# A nanobody against a bacterial PIN domain-containing protein

Target sequence: MIYLDTHIVVWLYSGDIGRLSNLSIALINEHDLFVSPIVILELQYLYEIKRITKKASDVIADLSNRIGLEVCNKDFINIITKATNLKWTRDPFDRIIVSNAALGGDVLVTKDQAMLNNYNNSKW

Starting nanobody (VHH) sequence: ELQLVESGGGLVQAGGSLTVSCAASGRTISTYNSGWSRQAPGKERELVAVILVLGQTEYADTVKGRFTISRDNAKNTLYLQMNSLKPEDTAMYYCAARRPSSKYFQYWGQGTQVTVSG

This is the structural model for those sequences.
């Protein structure tokens, strides 16, 4: 299984496949796709501040139907406990997204340089 | 459960064209890596064309430039357009699908016969 950060979800929804690296495309085509539940909240936030044009439920429903995206059901208390120990960023979305993938040592697809530098199973 | 039903096979003269279709039901075909295999009498099954979840396509060398795989997500249907058909293209054509995480095709249709006469 692989995890996607919020930007990857937005690009997949909008059809901006050209923004994805060759490695990210290969990983997405070869694995079951997951997001942290916190990605749903971040998508809704982006919609509310007008950075995207569709609300989170529409984005998730489309990608679930079109590419088989699933929302992770890992234990939320364990994810948050891990996130409280993650000190290289102060962004709560990023701390939870990385900790959600890291709980099982899973691959995280992200272009975010801080994630790439600090989580060894992040890929681009 | 994903069900696959092929149609559109038939008899066609060499040099002709034919489109075969695969209607999917129960699940959405675009969430699978999906494609077409063929089996001629006395031969092993051969993977002909694949379309991946994100839309990349791959073809067997024997059909490159002549065959085109496509997918209509609104109709939940997979297509194979076959042009410049040759007698050696005569085979039973099977629609197939696999989960992205699987190495092997898990779901198969019953097949549609394509016969190319000289």
């Amino acid at each position: 299984m692989i995890y996607l950060d919020t930007h990857i979800v937005v690009w997949l929804y909008s059809g901006d496949i050209g923004r994805l690296s060759n490695l990210s495309i290969a990983l997405i085509n070869e694995h079951d796709l997951f997001v942290s539940p916190i990605v749903i909240l971040e998508l809704q936030y982006l919609y509310e501040i007008k950075r995207i044009t569709k609300k989170a439920s529409d984005v998730i429903a489309d990608l679930s139907n079109r590419i088989g995206l699933e929302v992770c059901n890992k234990d939320f208390i364990n994810i948050i406990t891990k996130a409280t120990n993650l000190k290289w960023t102060r962004d709560p979305f990023d701390r939870i997204i990385v900790s959600n993938a890291a709980l099982g040592g899973d691959v995280l697809v992200t272009k975010d340089q801080a994630m790439l530098n600090n989580y060894n199973n992040s890929k681009w | 459960e994903l069900q696959l039903v092929e149609s559109g096979g038939g008899l066609v003269q060499a040099g002709g064209s034919l489109t075969v279709s695969c209607a999917a039901s129960g699940r959405t075909i675009s969430t699978y890596n999906s494609g077409w295999s063929r089996q001629a009498p006395g031969k092993e099954r051969e993977l002909v064309a694949v379309i991946l979840v994100l839309g990349q396509t791959e073809y067997a060398d024997t059909v490159k430039g002549r065959f085109t795989i496509s997918r209509d997500n609104a109709k939940n249907t997979l297509y194979l357009q076959m042009n410049s058909l040759k007698p050696e293209d005569t085979a039973m054509y099977y629609c197939a699908a696999r989960r992205p995480s699987s190495k092997y095709f898990q779901y198969w249709g019953q097949g549609t016969q394509v016969t190319v006469s000289g």

The site is largely helical. One stretch of the target supplies I25, I28, N29 and E30, followed by loop residues H31 and D32, with L12 nearby. Another supplies N65, R66 and I67, followed by loop residue G68. In the starting design, the binder's CDR1 lies mostly against the second stretch, CDR2 gathers around target N29, and CDR3 meets target E30 through D32. Numbering is sequential along each chain and follows no antibody scheme.

All structures and effects described here come from computational prediction, and none has been measured. Each trial modifies the baseline, meaning the best design up to that point.

## Trial 1: S101K

Predicted binding with S101K worsens sharply. In the baseline, S101 in the binder's CDR3 hydrogen-bonds to target D32. Lysine might seem a natural partner for an aspartate, but the variant cannot be placed reliably on the target. Its long side chain may overshoot a partner that the short serine reaches comfortably. S101 stays.

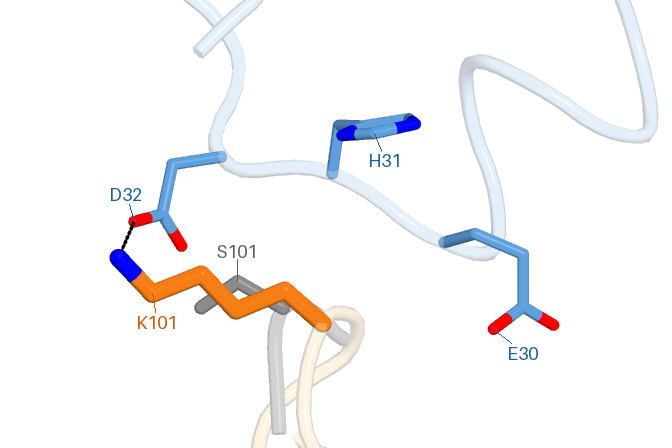
S101K beside target E30, H31 and D32, with the old side chain in gray, the new one in orange and target residues in blue. Here and below, any dashes link polar atoms that lie close in one sampled model; only those that persist from model to model count as bonds in the text.

## Trial 2: L52G/P100K

Summary for L52G/P100K: a large predicted setback. Binder L52 in CDR2 rests against target N29, and binder P100 in CDR3 against target E30 and H31. With both replaced, no dependable binding arrangement emerges. Glycine removes a packing side chain and lysine removes proline's backbone restraint, so either loop could be loosened. Neither substitution is kept.

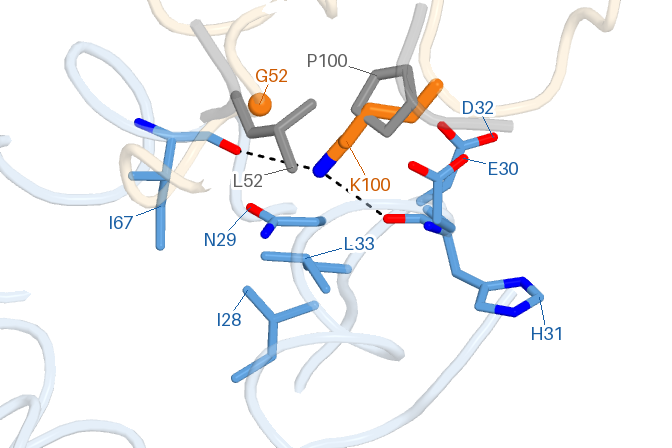
L52G/P100K with target I28 through L33 and I67.

## Trial 3: T31W

Once T31W is introduced, the binder is predicted to hold the target far more loosely. T31 in the binder's CDR1 fits against target I67 and G68, whereas the tryptophan variant has no well-defined position on the target. A glycine lets a neighbor come close to the backbone, and there is probably too little room here for an indole ring. T31 stays.

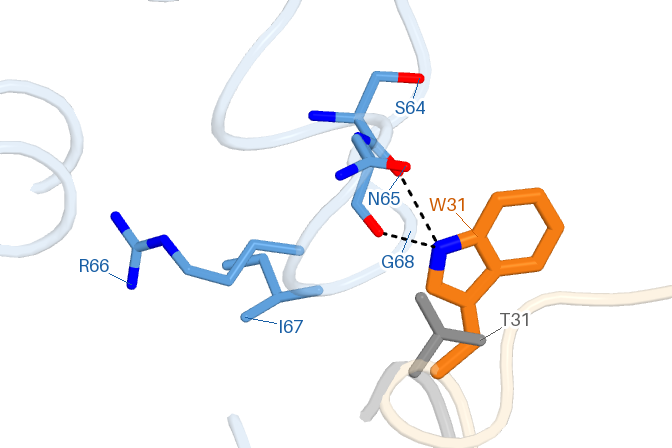
T31W beside target S64 through G68.

## Trial 4: S30D/P100N

S30D/P100N is likely detrimental to binding relative to the baseline. Binder S30 in CDR1 hydrogen-bonds to the backbone of target R66, while D30 only grazes that residue. In CDR3, N100 retains contact with target E30 and H31, adds contact with N29, and hydrogen-bonds to the backbone of I28 and H31. These additions apparently fail to make up for losing the serine's bond, the proline's rigidity or both. The starting design remains the baseline.

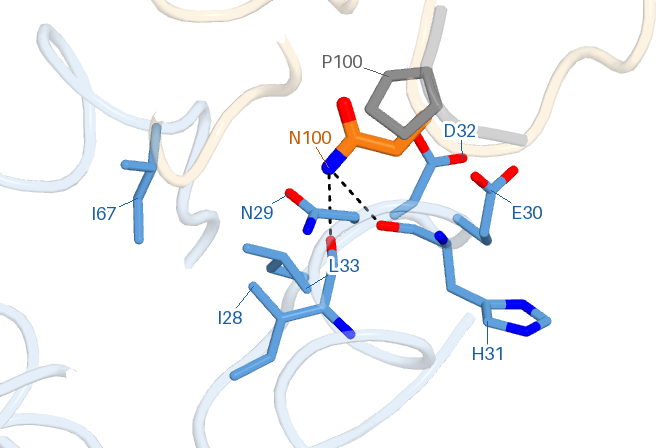
P100N with target I28 through L33 and I67.

## Trial 5: V53I

One would expect the V53I variant to bind more tightly than the baseline. Like valine, isoleucine at this CDR2 position lies against target I67 and hydrogen-bonds through its backbone to target N29. Elsewhere, a salt bridge appears between binder R98 and target E30. The extra carbon may fill the hydrophobic space better and settle the binder so that this bridge can form. V53I enters the baseline.

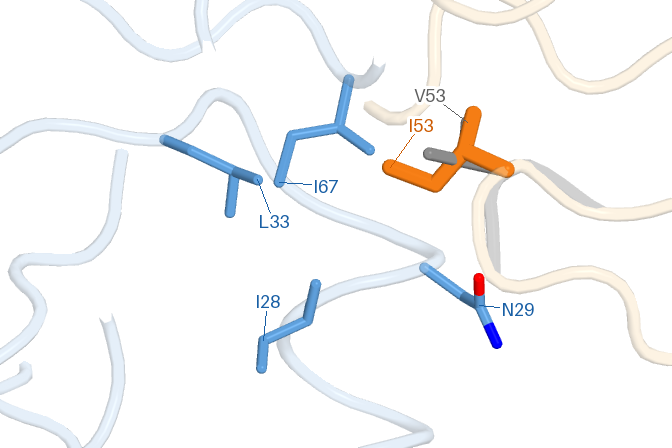
V53I among target I28, N29, L33 and I67.

## Trial 6: S101P

The modelled interaction of the S101P variant loses strength against the baseline. The serine's hydrogen bond to target D32 disappears, and proline makes only glancing contact with target E30 and D32. Proline has no donor to offer a carboxylate, which plausibly explains the loss, although it may also bend CDR3 unfavorably. S101 is retained.

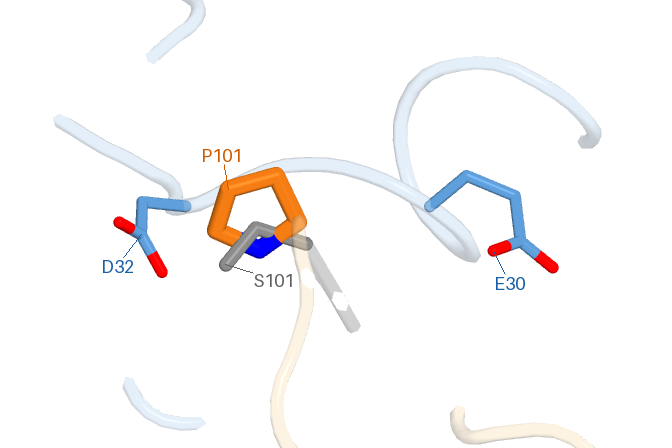
S101P near target E30 and D32.

## Trial 7: T28P/S101P

Computed binding with T28P/S101P worsens. Binder T28 in CDR1 gives up its hydrogen bond to target N65, and binder S101 again gives up its bond to target D32. Both prolines merely brush the target. Since S101P is unfavorable alone, this result says little about T28P. The pair is dropped.

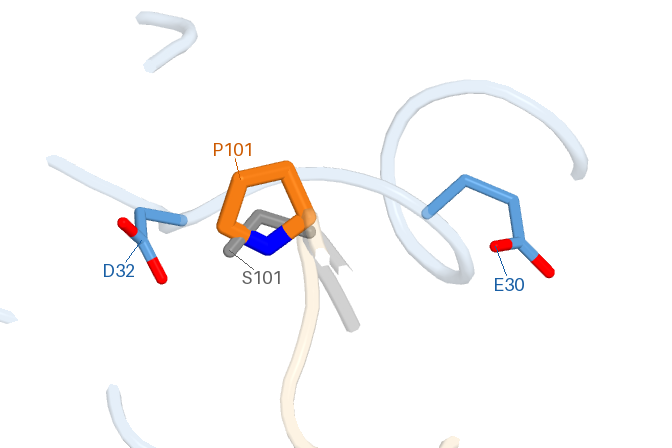
The S101P substitution of this pair, with target E30 and D32.

## Trial 8: N33L/P100L

For N33L/P100L, the prediction amounts to a major setback. Binder N33 in CDR1 hydrogen-bonds to the backbone of target N29, which a leucine side chain cannot do. P100L also replaces the compact ring that sits against target E30 and H31. The variant yields no trustworthy complex, so an unsatisfied backbone group and a looser CDR3 are both only possible causes. The baseline is unchanged.

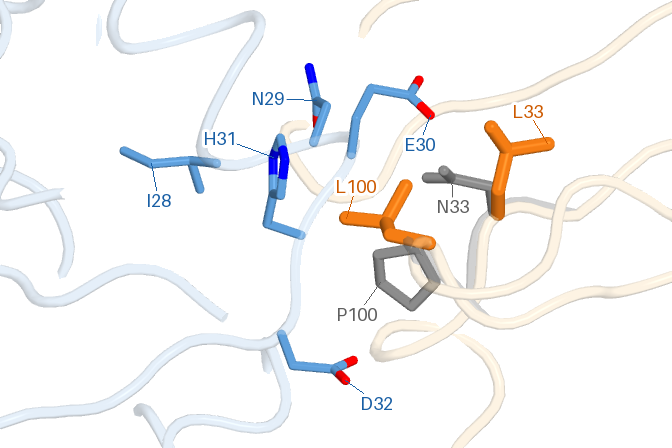
N33L/P100L laid onto the baseline's pose, beside target I28 through D32.

## Trial 9: L52N/L54V

With L52N/L54V in place, the binder is expected to bind much more loosely. Both CDR2 leucines touch target N29 in the baseline. L54 also hydrogen-bonds to it through the binder's backbone and reaches target I25 and I28. The variant's placement is too uncertain for its contacts to be read. Valine may fall short of that hydrophobic patch, and asparagine may be a poor replacement for leucine's packing surface. Both leucines stay.

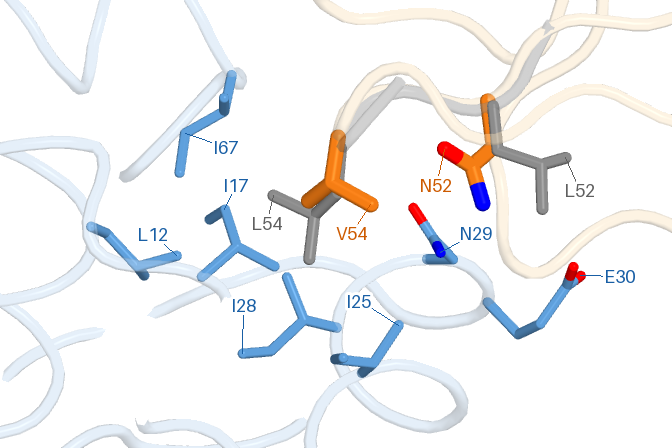
L52N/L54V overlaid on the baseline's pose, with target residues including L12, I25, I28 and N29.

## Trial 10: T28P/Y32F

Relative to the baseline, T28P/Y32F is predicted to benefit binding. Binder P28 trades the threonine's hydrogen bond to target N65 for a faint touch, and binder position 32 makes no consistent target contact as either tyrosine or phenylalanine. The contacts do not explain the gain, though a better-shaped CDR1 is one possibility. Both substitutions join V53I in the baseline.

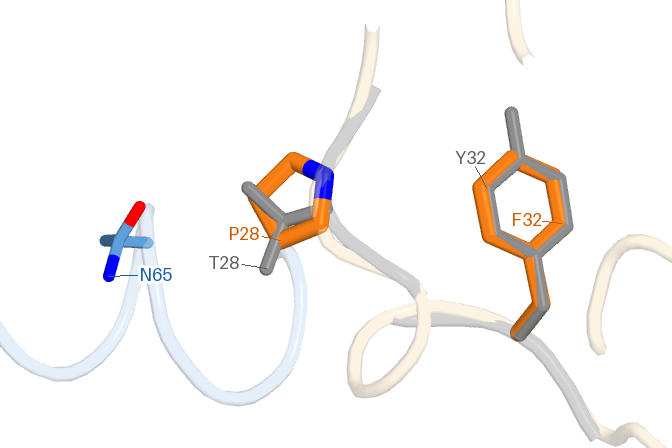
T28P/Y32F with target N65.

## Trial 11: T31V/L52V

One would expect the T31V/L52V variant to bind more weakly than the baseline. Binder V31 still meets target I67 and G68, and binder V52 still meets target N29. However, the neighboring I53 loses its backbone hydrogen bond to target N29. A branch close to the backbone at position 52 could shift CDR2, though losing the hydroxyl at position 31 may also matter. Neither valine is kept.

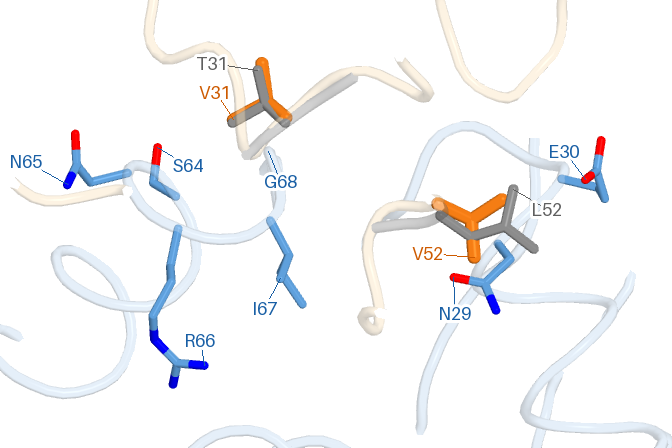
T31V/L52V with target N29, E30 and S64 through G68.

## Trial 12: L52S/I53T

The predicted interaction of the L52S/I53T variant is far weaker than the baseline's. Binder L52 and I53 normally present nonpolar surfaces to target N29 and I67, respectively, while the I53 backbone bonds to N29. With smaller, polar side chains at both positions, no convincing bound arrangement is found. Loss of packing in CDR2 is a reasonable interpretation. The baseline stands.

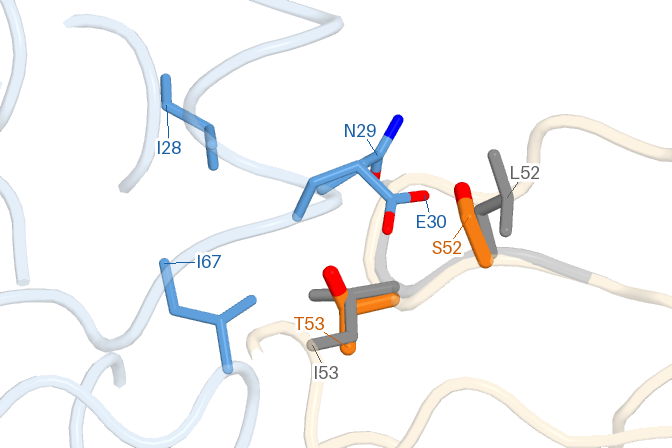
L52S/I53T laid onto the baseline's pose, near target I28, N29, E30 and I67.

## Trial 13: P100N

Modelled binding with P100N worsens. As in trial 4, the asparagine hydrogen-bonds to the backbone of target I28 and H31 and retains contact with E30 and H31. Binder S101 also gains contact with target H31. Tested alone, then, the substitution is unfavorable despite its added contacts. Proline may hold CDR3 in a useful shape, and new hydrogen bonds must also repay the cost of displacing water. P100 stays.

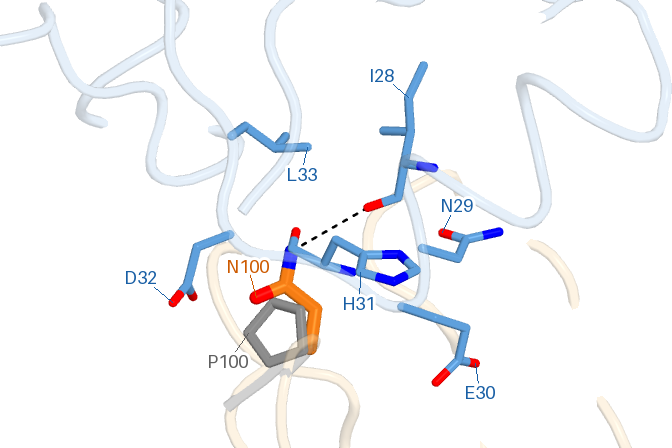
P100N against target I28 through L33.

## Trial 14: L52I/S101N

Summary for L52I/S101N: a severe setback in predicted binding. The substitutions look conservative, but they alter both the leucine against target N29 and the serine bonded to target D32, and the variant has no reliable placement. Isoleucine branches closer to the backbone than leucine, and asparagine holds its donor farther out than serine. Either could spoil a close fit, and neither is carried forward.

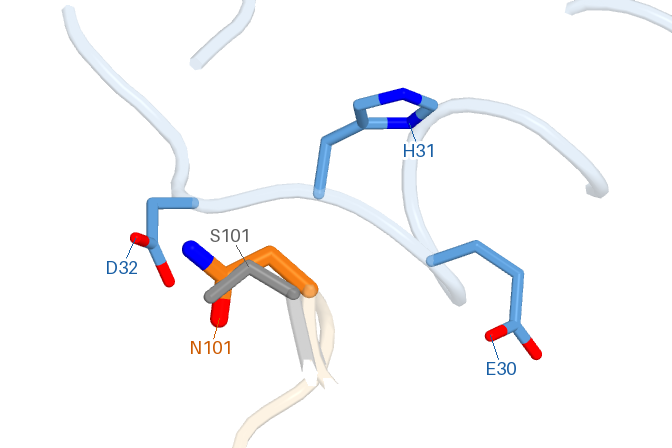
S101N, with the variant overlaid on the baseline's pose, beside target E30, H31 and D32.

## Trial 15: P28R/Y104E

Once P28R/Y104E is introduced, the binder is predicted to bind more tightly. Binder R28 lies against target N65, which proline hardly reached. Binder position 104 in CDR3 has no persistent target contact before or after. The gain could come from fuller contact at position 28 or from an indirect effect of glutamate on CDR3. Both substitutions enter the baseline.

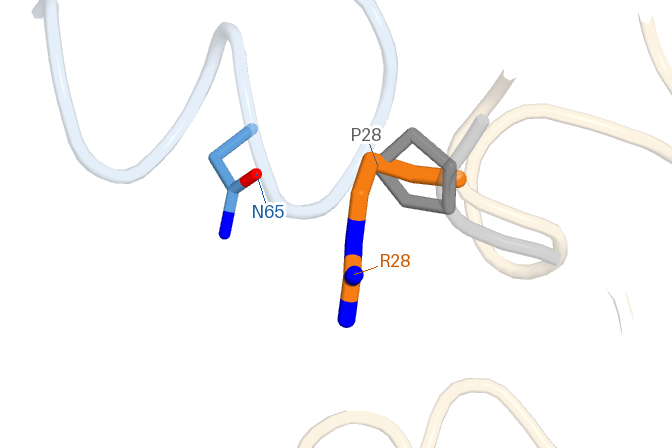
P28R beside target N65.

## Trial 16: R28T

R28T is likely neutral for binding relative to the baseline. Threonine restores the original hydrogen bond to target N65 in place of arginine's packing, so a positive charge seems unnecessary here. This variant differs from the trial 5 design only by Y32F/Y104E, which suggests that those substitutions, taken together, help without steady contact with the target. The baseline keeps R28.

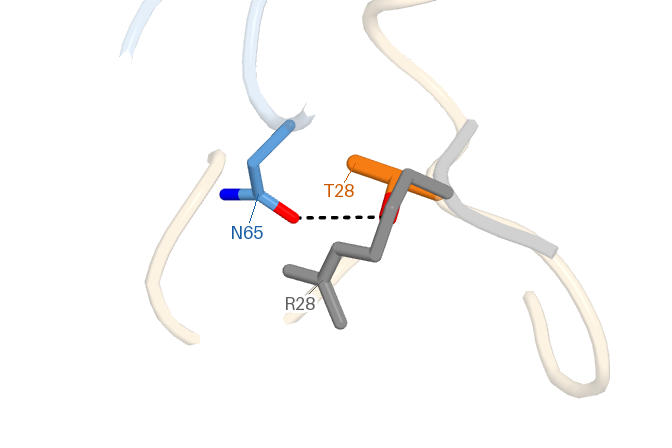
R28T beside target N65.

## Trial 17: T31Y/R98H

One would expect the T31Y/R98H variant to bind far more weakly than the baseline. Its position on the target is unresolved. Tyrosine may crowd target I67 and G68, as proposed for tryptophan in trial 3. Histidine, shorter than arginine and mostly uncharged, is also unlikely to preserve the salt bridge from binder position 98 to target E30. The effects cannot be separated, and both substitutions are dropped.

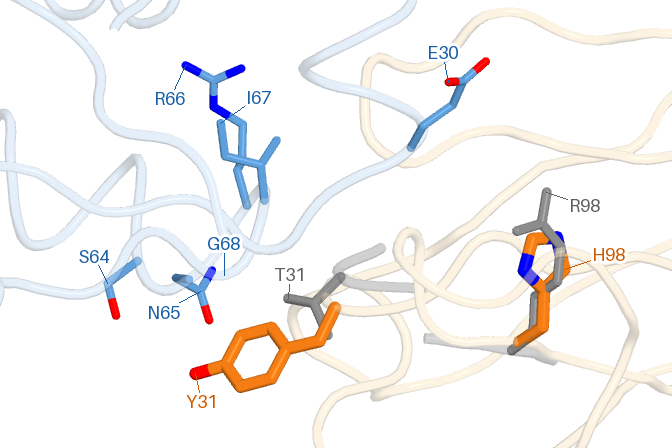
T31Y/R98H with target E30 and S64 through G68.

## Trial 18: R28P/L52I

The computed interaction of the R28P/L52I variant loses a great deal of strength against the baseline. Binder R28 and L52 contact target N65 and N29, respectively, but the variant gives no dependable complex for comparison. An earlier baseline accommodates P28, whereas every variant that replaces L52 fares worse. Suspicion therefore falls on L52I, although it is never tested alone. The baseline is retained.

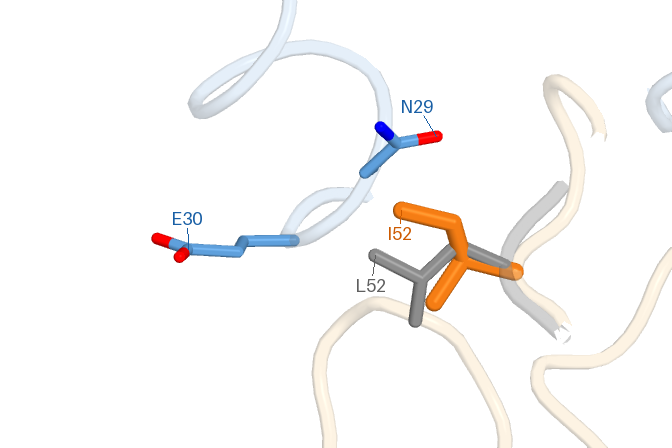
L52I near target N29 and E30.

## The resulting design: T28R/Y32F/V53I/Y104E

The best design overall is the one from trial 15. Its predicted binding is far better than that of the starting nanobody, and its interface is modelled with confidence.

Final sequence: ELQLVESGGGLVQAGGSLTVSCAASGRRISTFNSGWSRQAPGKERELVAVILILGQTEYADTVKGRFTISRDNAKNTLYLQMNSLKPEDTAMYYCAARRPSSKEFQYWGQGTQVTVSG

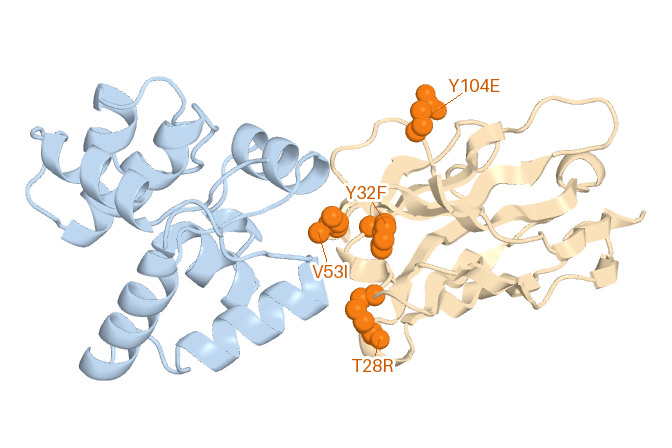
The whole final complex, with the target in pale blue, the binder in pale orange and the side chains of T28R/Y32F/V53I/Y104E as orange spheres.

## What this target wants from a binder

The predictions favor a close fit around target N29. Binder N33 hydrogen-bonds to its backbone, while Q56 and the backbones of I53 and L54 also bond to that residue. Nonpolar CDR2 side chains surround this network: leucine at 52 against target N29, isoleucine in preference to valine at 53 against target I67, and leucine at 54 against target L12, I25 and I28.

Along target E30 to D32, the favored CDR3 has arginine at 98 for the salt bridge, proline at 100 for packing and probably shape, and serine at 101 as a short hydrogen-bond donor. In CDR1, the small S30 and T31 suit the surface from target R66 to G68, and position 28 does about equally well with arginine or threonine. Binder F32 and E104 are worth retaining, though their individual contributions are unknown.

The clearest things to avoid, each predicted to weaken binding on its own, are tryptophan at binder position 31, asparagine at 100, and lysine or proline at 101. Evidence from paired substitutions also argues against replacing L52, making the CDR2 packing residues smaller or polar, and giving up the polar contacts of binder S30, N33 and R98.